Client: The target is the bacterial DNA mismatch repair protein MutS, possibly a single domain of it: MTPTSRNSESDSDAVEHEVEPVLDLHTFRPSEVADLVTEYLRACRARGFTTVELIHGKGSGALARTVHATLSRLDTVESFELGHGPRGGWGRTRVRLRN

The starting binder is a nanobody: EVQLVESGGGLVQPGGSLRLSCAASGRTVSTYSMAWFRQAPGQEREFVAGIRIIDGSTLYADSVRGRFTNSRDNSKNTLYLQMNSLRAEDTAVYYCAATQISLLRFLASDQLFFYWGQGTLVTVSS

This is the structural model for those sequences.
């Protein structure tokens, strides 16, 4: 017996934890990215997610460096690593959040 | 957690008005901003209006500015959308959403919202 039945009974109006959070940073100004990432990860953690994916692209690498610098400063972040998925994998960082 | 229930949708003639309500229940201290999004058949979901809870600051999509007014009742955790001068292009399912993001300019991005209502249908037709 898997103990997952609780989520199916109370979720008529609630947001479920079944979808991994992905944030695409390309549409935001670079100067906003540090604050945005900080706020987004706080919101994801409050929602109970432990893994978050941030899409920053490969370009000049400036956005990725800003993202990684931000993640390195956050004590809510356990670890992070560059992803390399084939479909949208032009520069993603997978973030593991500290419980 | 936060539960959101929209009401007030319906059928209205062009030029008419409707007021949508979104009742938020649960722990309101964890909700920093609320917004309305809408989705017409075959279209991507689009931002309509957002509000930051702490100071009541608002942001509107250009397509609704001057016609729609977003407001809230702090004591009741209820978000309102007054929609005036309705057009056929406003026909959509309207969703209430909430987030712990407090930066107003980010509220136009549906990626930043984790709490969503079920939607209420607005049809503008003669």

Where do they meet?

Consultant: Every structure and binding outcome here is a computed prediction, with no experimental measurement behind it. Numbering runs sequentially along each chain, without an antibody scheme. The site centers on a helical stretch of the target, acidic at Glu32, Asp35 and Glu39 and basic at Arg42 and Arg47. Target Leu23, Phe28, Leu36, Tyr40, Ala43 and Phe49 offer hydrophobic surface. The binder engages it through its CDR3 loop.

Client: Call the best design so far the parent. In the first step, does binding get worse or better with binder Ile101 to Trp?

Consultant: Far worse, the prediction says. Ile101, in CDR3, rests against target Glu39 and Tyr40, whereas the Trp variant cannot be placed reliably. The indole is probably too bulky for that space.

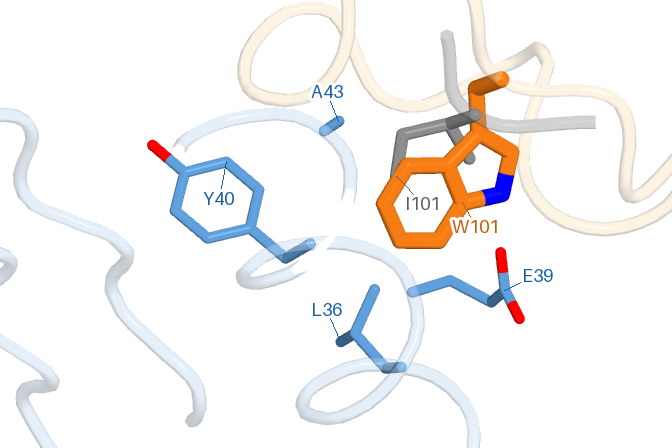
Ile101 to Trp near target Leu36, Glu39, Tyr40 and Ala43, with the old side chain gray, the new one orange and target residues blue. Dashes in these pictures mark polar contacts in a single prediction; the text follows the consensus of the predictions, so the two can differ.

Client: What does Gln111 to Leu, also in CDR3, do to affinity?

Consultant: It lowers predicted affinity. Gln111 lies against target Leu23 and Asp24 and hydrogen-bonds to the Asp24 backbone. A leucine side chain cannot make that bond, which may be why no dependable binding arrangement emerges.

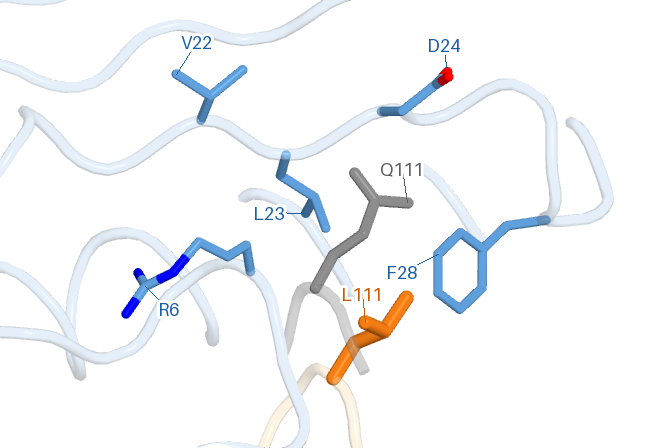
Gln111 to Leu near target Val22, Leu23, Asp24 and Phe28.

Client: Would Tyr32 to Glu together with Ser102 to Asp hurt the binder's grip?

Consultant: No, it is predicted to improve it, and the pair enters the parent. Binder position 32, in CDR1, has no steady contact before or after. Ser102 in CDR3 grazes target Glu39, while Asp102 also brushes Arg42, and the backbone of binder Gln100 gains a hydrogen bond to that arginine. An acid near Arg42 may help, but neither mutation can be credited alone.

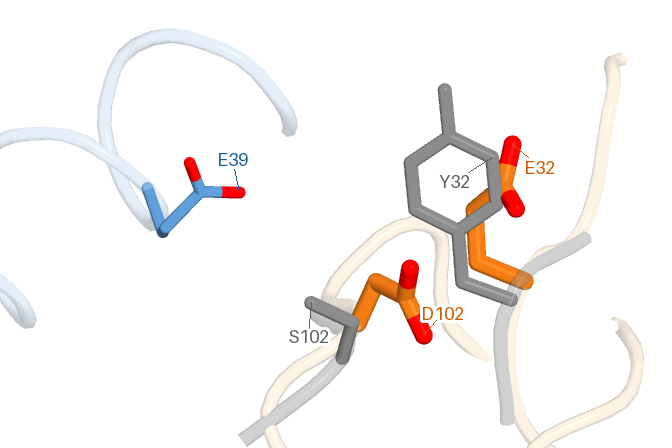
Ser102 to Asp and Tyr32 to Glu, with target Glu39.

Client: Would one expect Leu112 to Pro to bind less well than the parent?

Consultant: Yes, far weaker binding is expected. Leu112 in CDR3 nestles against target Leu23, Leu36 and Tyr40; with proline, the binder's placement becomes uncertain. Proline has less hydrophobic reach and could also distort the loop.

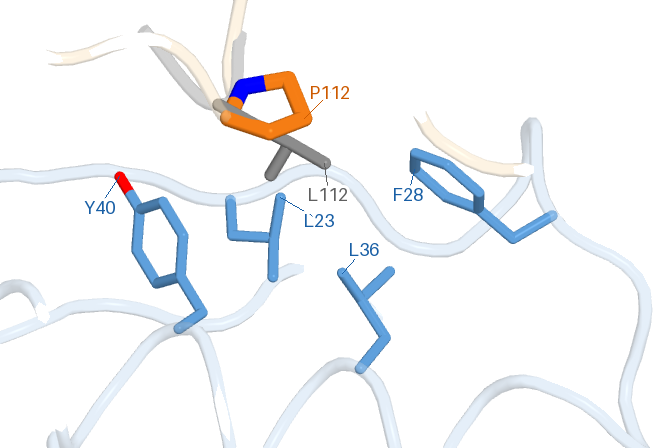
Leu112 to Pro near target Leu23, Phe28, Leu36 and Tyr40.

Client: Does Gln100 to Glu, in CDR3, reduce the binder's hold?

Consultant: No, the modelled hold is about the same, and the parent keeps Gln. The backbone bond to target Arg42 and the contact with Ala43 give way to contact with Arg47, so losses and gains may cancel.

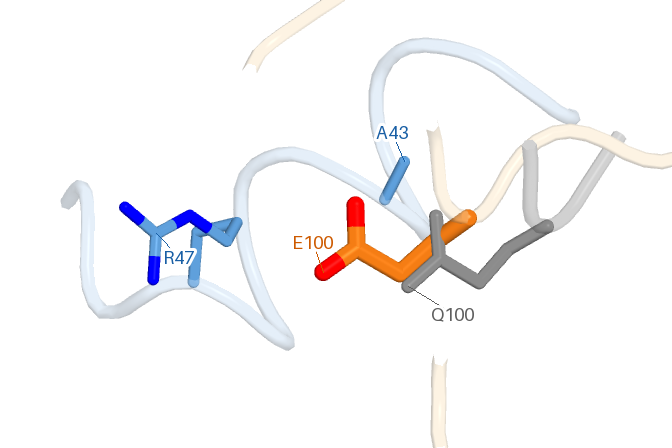
Gln100 to Glu near target Ala43 and Arg47.

Client: Is binding worse or better with Leu103 to Asp, in the same loop?

Consultant: Better, by prediction, and it is carried forward. Leu103 leans on target Glu39, whereas Asp103 has no steady contact; meanwhile binder Phe106 picks up target Asp35. The loop may settle more favorably, but the contacts do not really explain why an acid helps near this acidic surface.

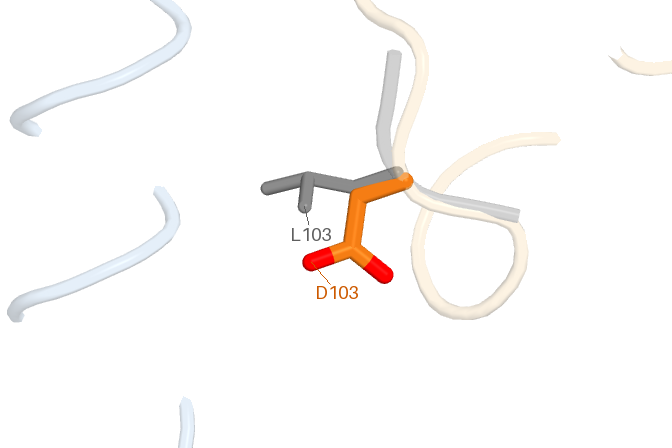
Leu103 to Asp, with the old binder laid onto the new pose and no target residue close enough to draw.

Client: What does Phe106 to Ile do to affinity?

Consultant: It sharply lowers computed affinity. This CDR3 ring spans target Phe28, Glu32, Asp35 and Leu36, while isoleucine reaches only Phe28. The binder shifts, and its Gln100 leaves target Ala43. A branched side chain apparently cannot replace the broad, flat ring.

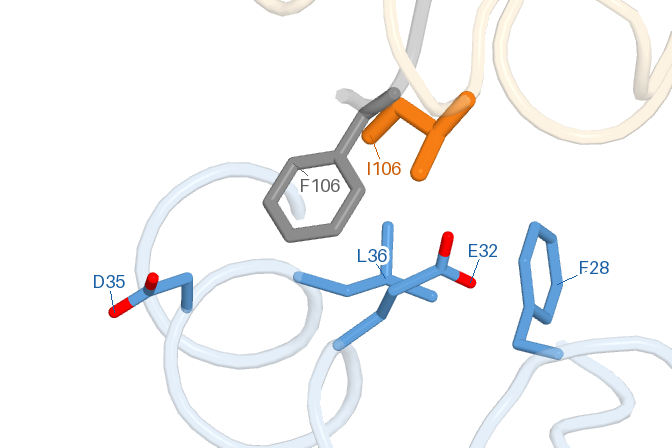
Phe106 to Ile near target Phe28, Glu32, Asp35 and Leu36.

Client: Would Ile101 to Val hurt the grip?

Consultant: No, the predicted grip improves, so Val101 joins the parent. It keeps target Glu39 and Ala43 but gives up Tyr40. Binder Gln100 gains target Ala46, and the binder's Asp102 backbone bonds to Glu39. Trimming one carbon may let the loop sit closer to the helix. That seems to outweigh binder Leu112 losing target Leu23 and Leu36, and framework Glu1 approaching the like-charged target Glu18.

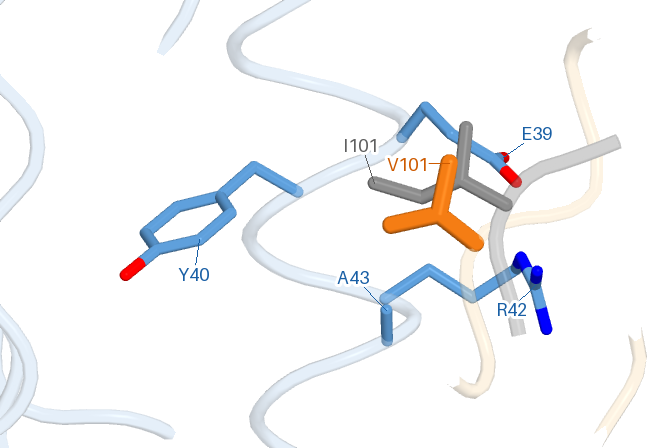
Ile101 to Val near target Glu39, Tyr40, Arg42 and Ala43.

Client: Would one anticipate weaker binding from Phe114 to Gln?

Consultant: Yes, much weaker binding is predicted. Phe114, late in CDR3, fits against target Tyr40, Ala43, Cys44, Arg47 and Phe49. Glutamine retains only Arg47, and its polar amide is presumably a poor match for this largely hydrophobic pocket.

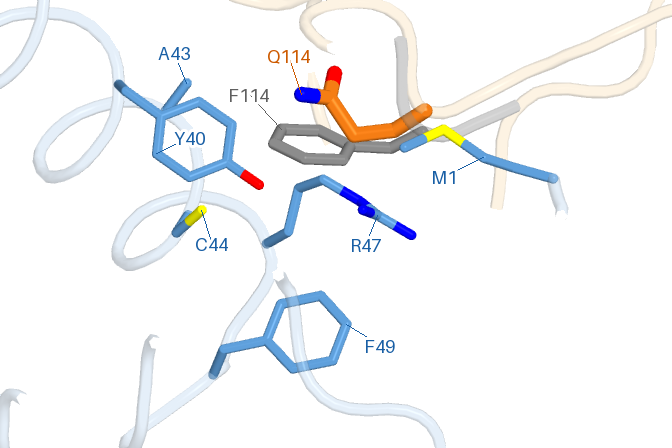
Phe114 to Gln near target Tyr40, Ala43, Cys44, Arg47 and Phe49.

Client: Does Leu112 to Pro reduce the hold in the current parent?

Consultant: Yes, the modelled hold again falls steeply. Leu112 now touches target Phe28 and Tyr40, while proline only skims Tyr40. The bond from the binder's Asp102 backbone to target Glu39 also goes, suggesting a disturbance along the loop.

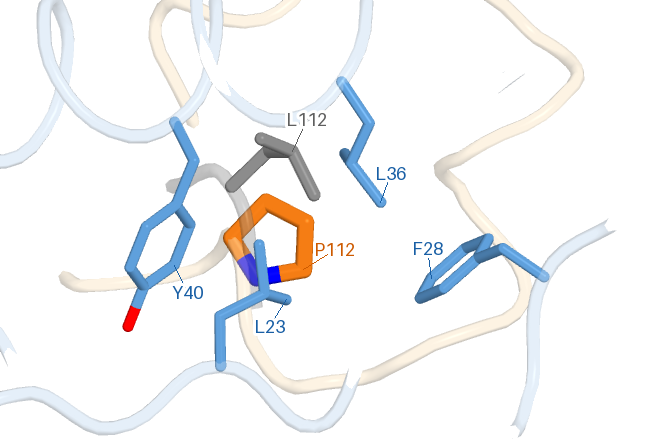
Leu112 to Pro beside target Leu23, Phe28, Leu36 and Tyr40.

Client: Does binding get worse or better with Gln111 to Arg?

Consultant: Worse, by prediction. Arginine bonds to the backbone of target Val22 instead of Asp24 and no longer lies against Leu23 and Asp24. Binder Tyr115 also loses its hydrogen bond to target Arg47. The longer side chain seems to find a partner at the expense of fit.

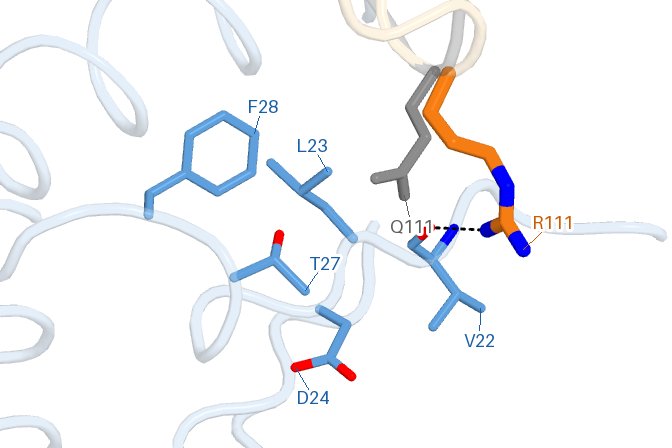
Gln111 to Arg near target Val22, Leu23 and Asp24.

Client: What does Phe106 to Lys do to affinity?

Consultant: Predicted affinity drops greatly. In this parent the ring covers target Glu32, Asp35 and Leu36, and with lysine no reliable complex emerges. A positive charge might seem suited to those acids, but the ring's packing appears to matter more.

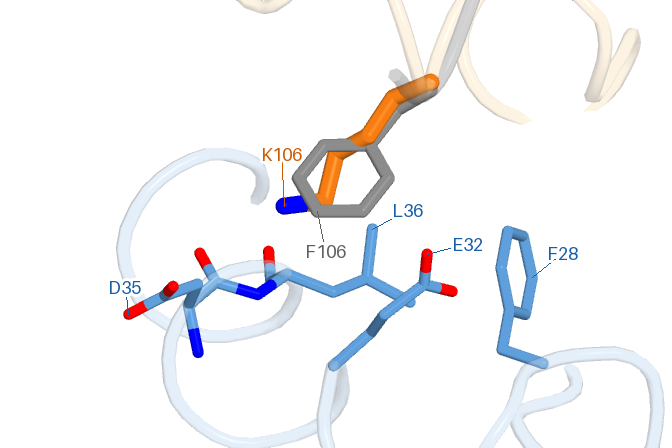
Phe106 to Lys, with the variant laid onto the earlier design's pose, near target Phe28, Glu32, Asp35 and Leu36.

Client: Would Gln100 to Val hurt the grip?

Consultant: Yes, it is expected to weaken binding. Valine preserves the backbone bond to target Arg42 and touches Arg42, Ala43 and Ala46, but misses Arg47. The binder's Asp102 also loses its bond to target Glu39. Since Gln here and Glu earlier both reach Arg47, length may count for more than charge.

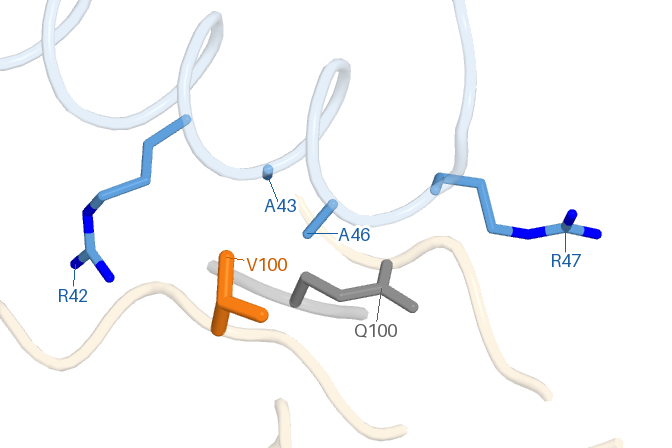
Gln100 to Val near target Arg42, Ala43, Ala46 and Arg47.

Client: Would one expect Leu112 to Gly to bind less well than the parent?

Consultant: Yes, far poorer binding is expected. Glycine removes the side chain that meets target Phe28 and Tyr40, and the binder has no convincing placement. With flexible glycine and rigid proline both faring badly, lost hydrophobic bulk is a plausible common cause.

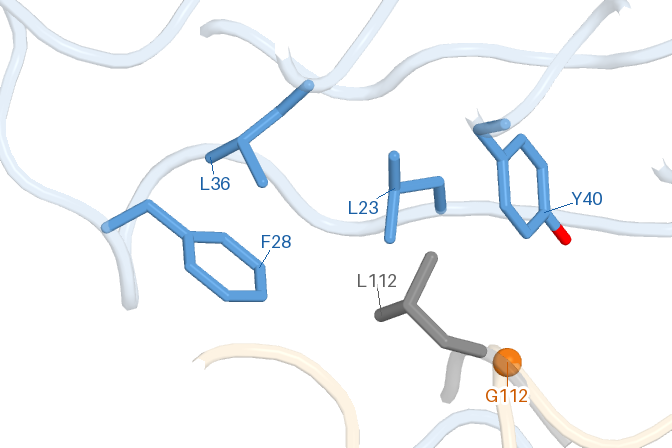
Leu112 to Gly near target Leu23, Phe28, Leu36 and Tyr40.

Client: Does Asp103 to Ser with Phe114 to Leu reduce the hold?

Consultant: Yes, the predicted hold is greatly reduced. Asp103 only grazes target Glu39, whereas Ser103 hydrogen-bonds to it through both backbone and side chain. Leu114 keeps target Ala43, Cys44 and Arg47, adding a backbone bond to Arg47, but loses Tyr40 and Phe49. Those lost aromatic contacts are a likely cause, though the mutations are not separated.

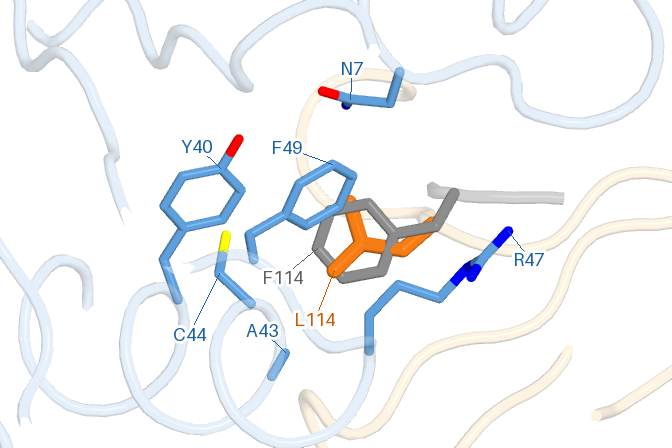
Phe114 to Leu near target Tyr40, Ala43, Cys44, Arg47 and Phe49.

Client: Is binding worse or better when Asp103 to Trp accompanies Phe114 to Leu?

Consultant: Far worse than the parent, as modelled. Trp103 spreads over target Asp35, Leu36 and Glu39, but Leu114 again misses Tyr40 and Phe49. The binder moves, and its Gln100 loses the bond to target Arg42. Both pairs share Leu114, which casts suspicion on it without isolating it.

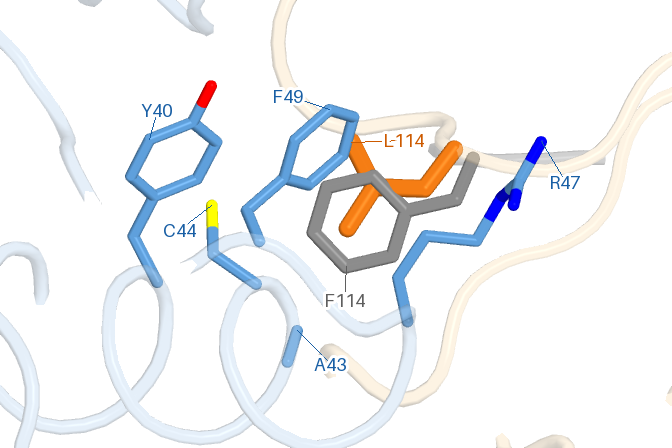
Phe114 to Leu beside target Tyr40, Ala43, Cys44, Arg47 and Phe49.

Client: What does Asp103 to Arg alone do to affinity?

Consultant: It lowers predicted affinity, even though a glancing contact becomes salt bridges with target Asp35 and Glu39. Binder Asp102 now sits close to the like-charged Glu39, which may offset them, but the contacts explain this result poorly.

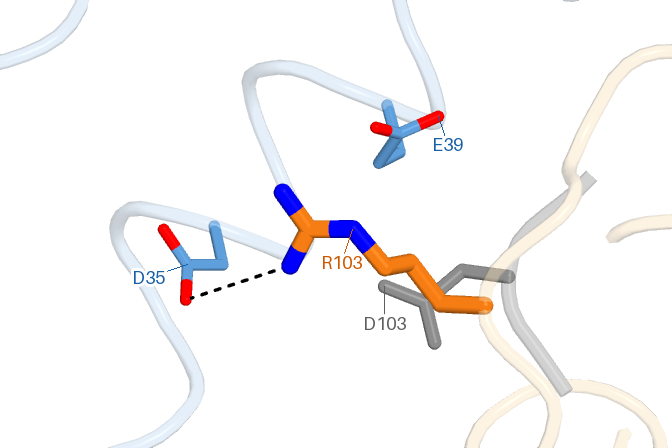
Asp103 to Arg near target Asp35 and Glu39.

Client: Would Phe106 to Leu hurt the grip?

Consultant: Yes, it is predicted to weaken it severely. The ring's contacts with target Glu32, Asp35 and Leu36 give way to an uncertain pose. Taken with Ile and Lys, this suggests that neither hydrophobicity nor charge substitutes for the aromatic shape.

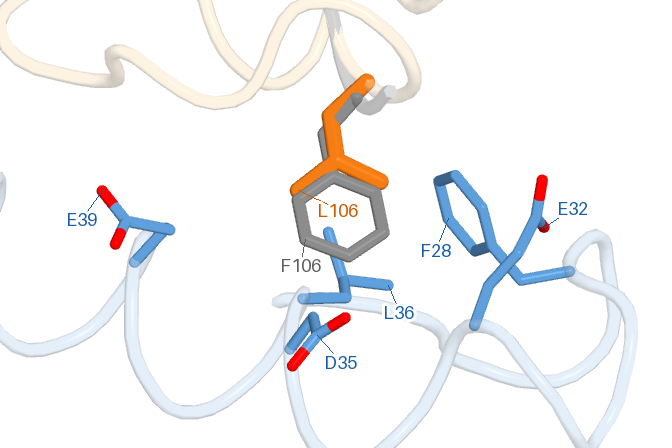
Phe106 to Leu near target Phe28, Glu32, Asp35 and Leu36.

Client: Would one anticipate weaker binding from Gln111 to Asp?

Consultant: Yes, much weaker binding is expected. Aspartate merely brushes target Leu23 and Tyr40, and the bond to the Asp24 backbone disappears. It is shorter than glutamine, lacks the amide donor and may be repelled by Asp24.

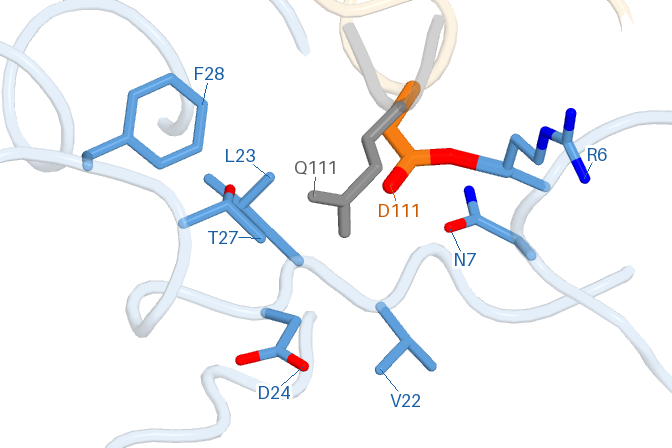
Gln111 to Asp near target Val22, Leu23, Asp24 and Phe28.

Client: Which design comes out best overall?

Consultant: The one carrying Tyr32 to Glu, Ile101 to Val, Ser102 to Asp and Leu103 to Asp: EVQLVESGGGLVQPGGSLRLSCAASGRTVSTESMAWFRQAPGQEREFVAGIRIIDGSTLYADSVRGRFTNSRDNSKNTLYLQMNSLRAEDTAVYYCAATQVDDLRFLASDQLFFYWGQGTLVTVSS

It is predicted to bind far better than the start, with a confidently modelled interface.

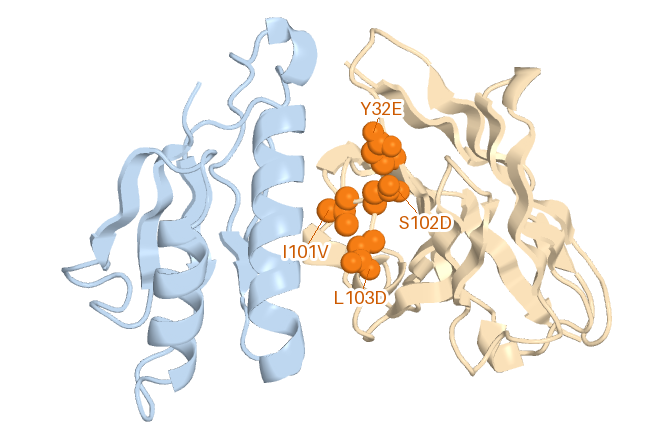
The whole final complex, with the target pale blue, the binder pale orange and side chains that differ from the start as orange spheres.

Client: So what does this target want from a binder?

Consultant: The predictions favor a CDR3 that keeps its anchors. Binder Phe106 lays an aromatic ring over target Glu32, Asp35 and Leu36, and binder Phe114 fills the pocket reaching target Tyr40 and Phe49. Binder Leu112 supplies hydrophobic bulk against target Phe28 and Tyr40, while Gln111 offers a neutral amide of suitable length for the target's Asp24 backbone. Binder Arg105, Ser109 and Tyr115 meet target Asp35, Phe28 and Arg47 respectively, though no step tests them.

The predicted gains lie outside those anchors: a small hydrophobic Val at binder position 101, Asp at 103, and Glu32 with Asp102 as a pair. At 100, Gln or Glu appears preferable to Val. The predictions disfavor great bulk at 101, Pro or Gly at 112, Leu, Arg or Asp at 111, and loss of either phenylalanine ring. They also caution against adding positive charge at 103 or 106 simply because the target is acidic there.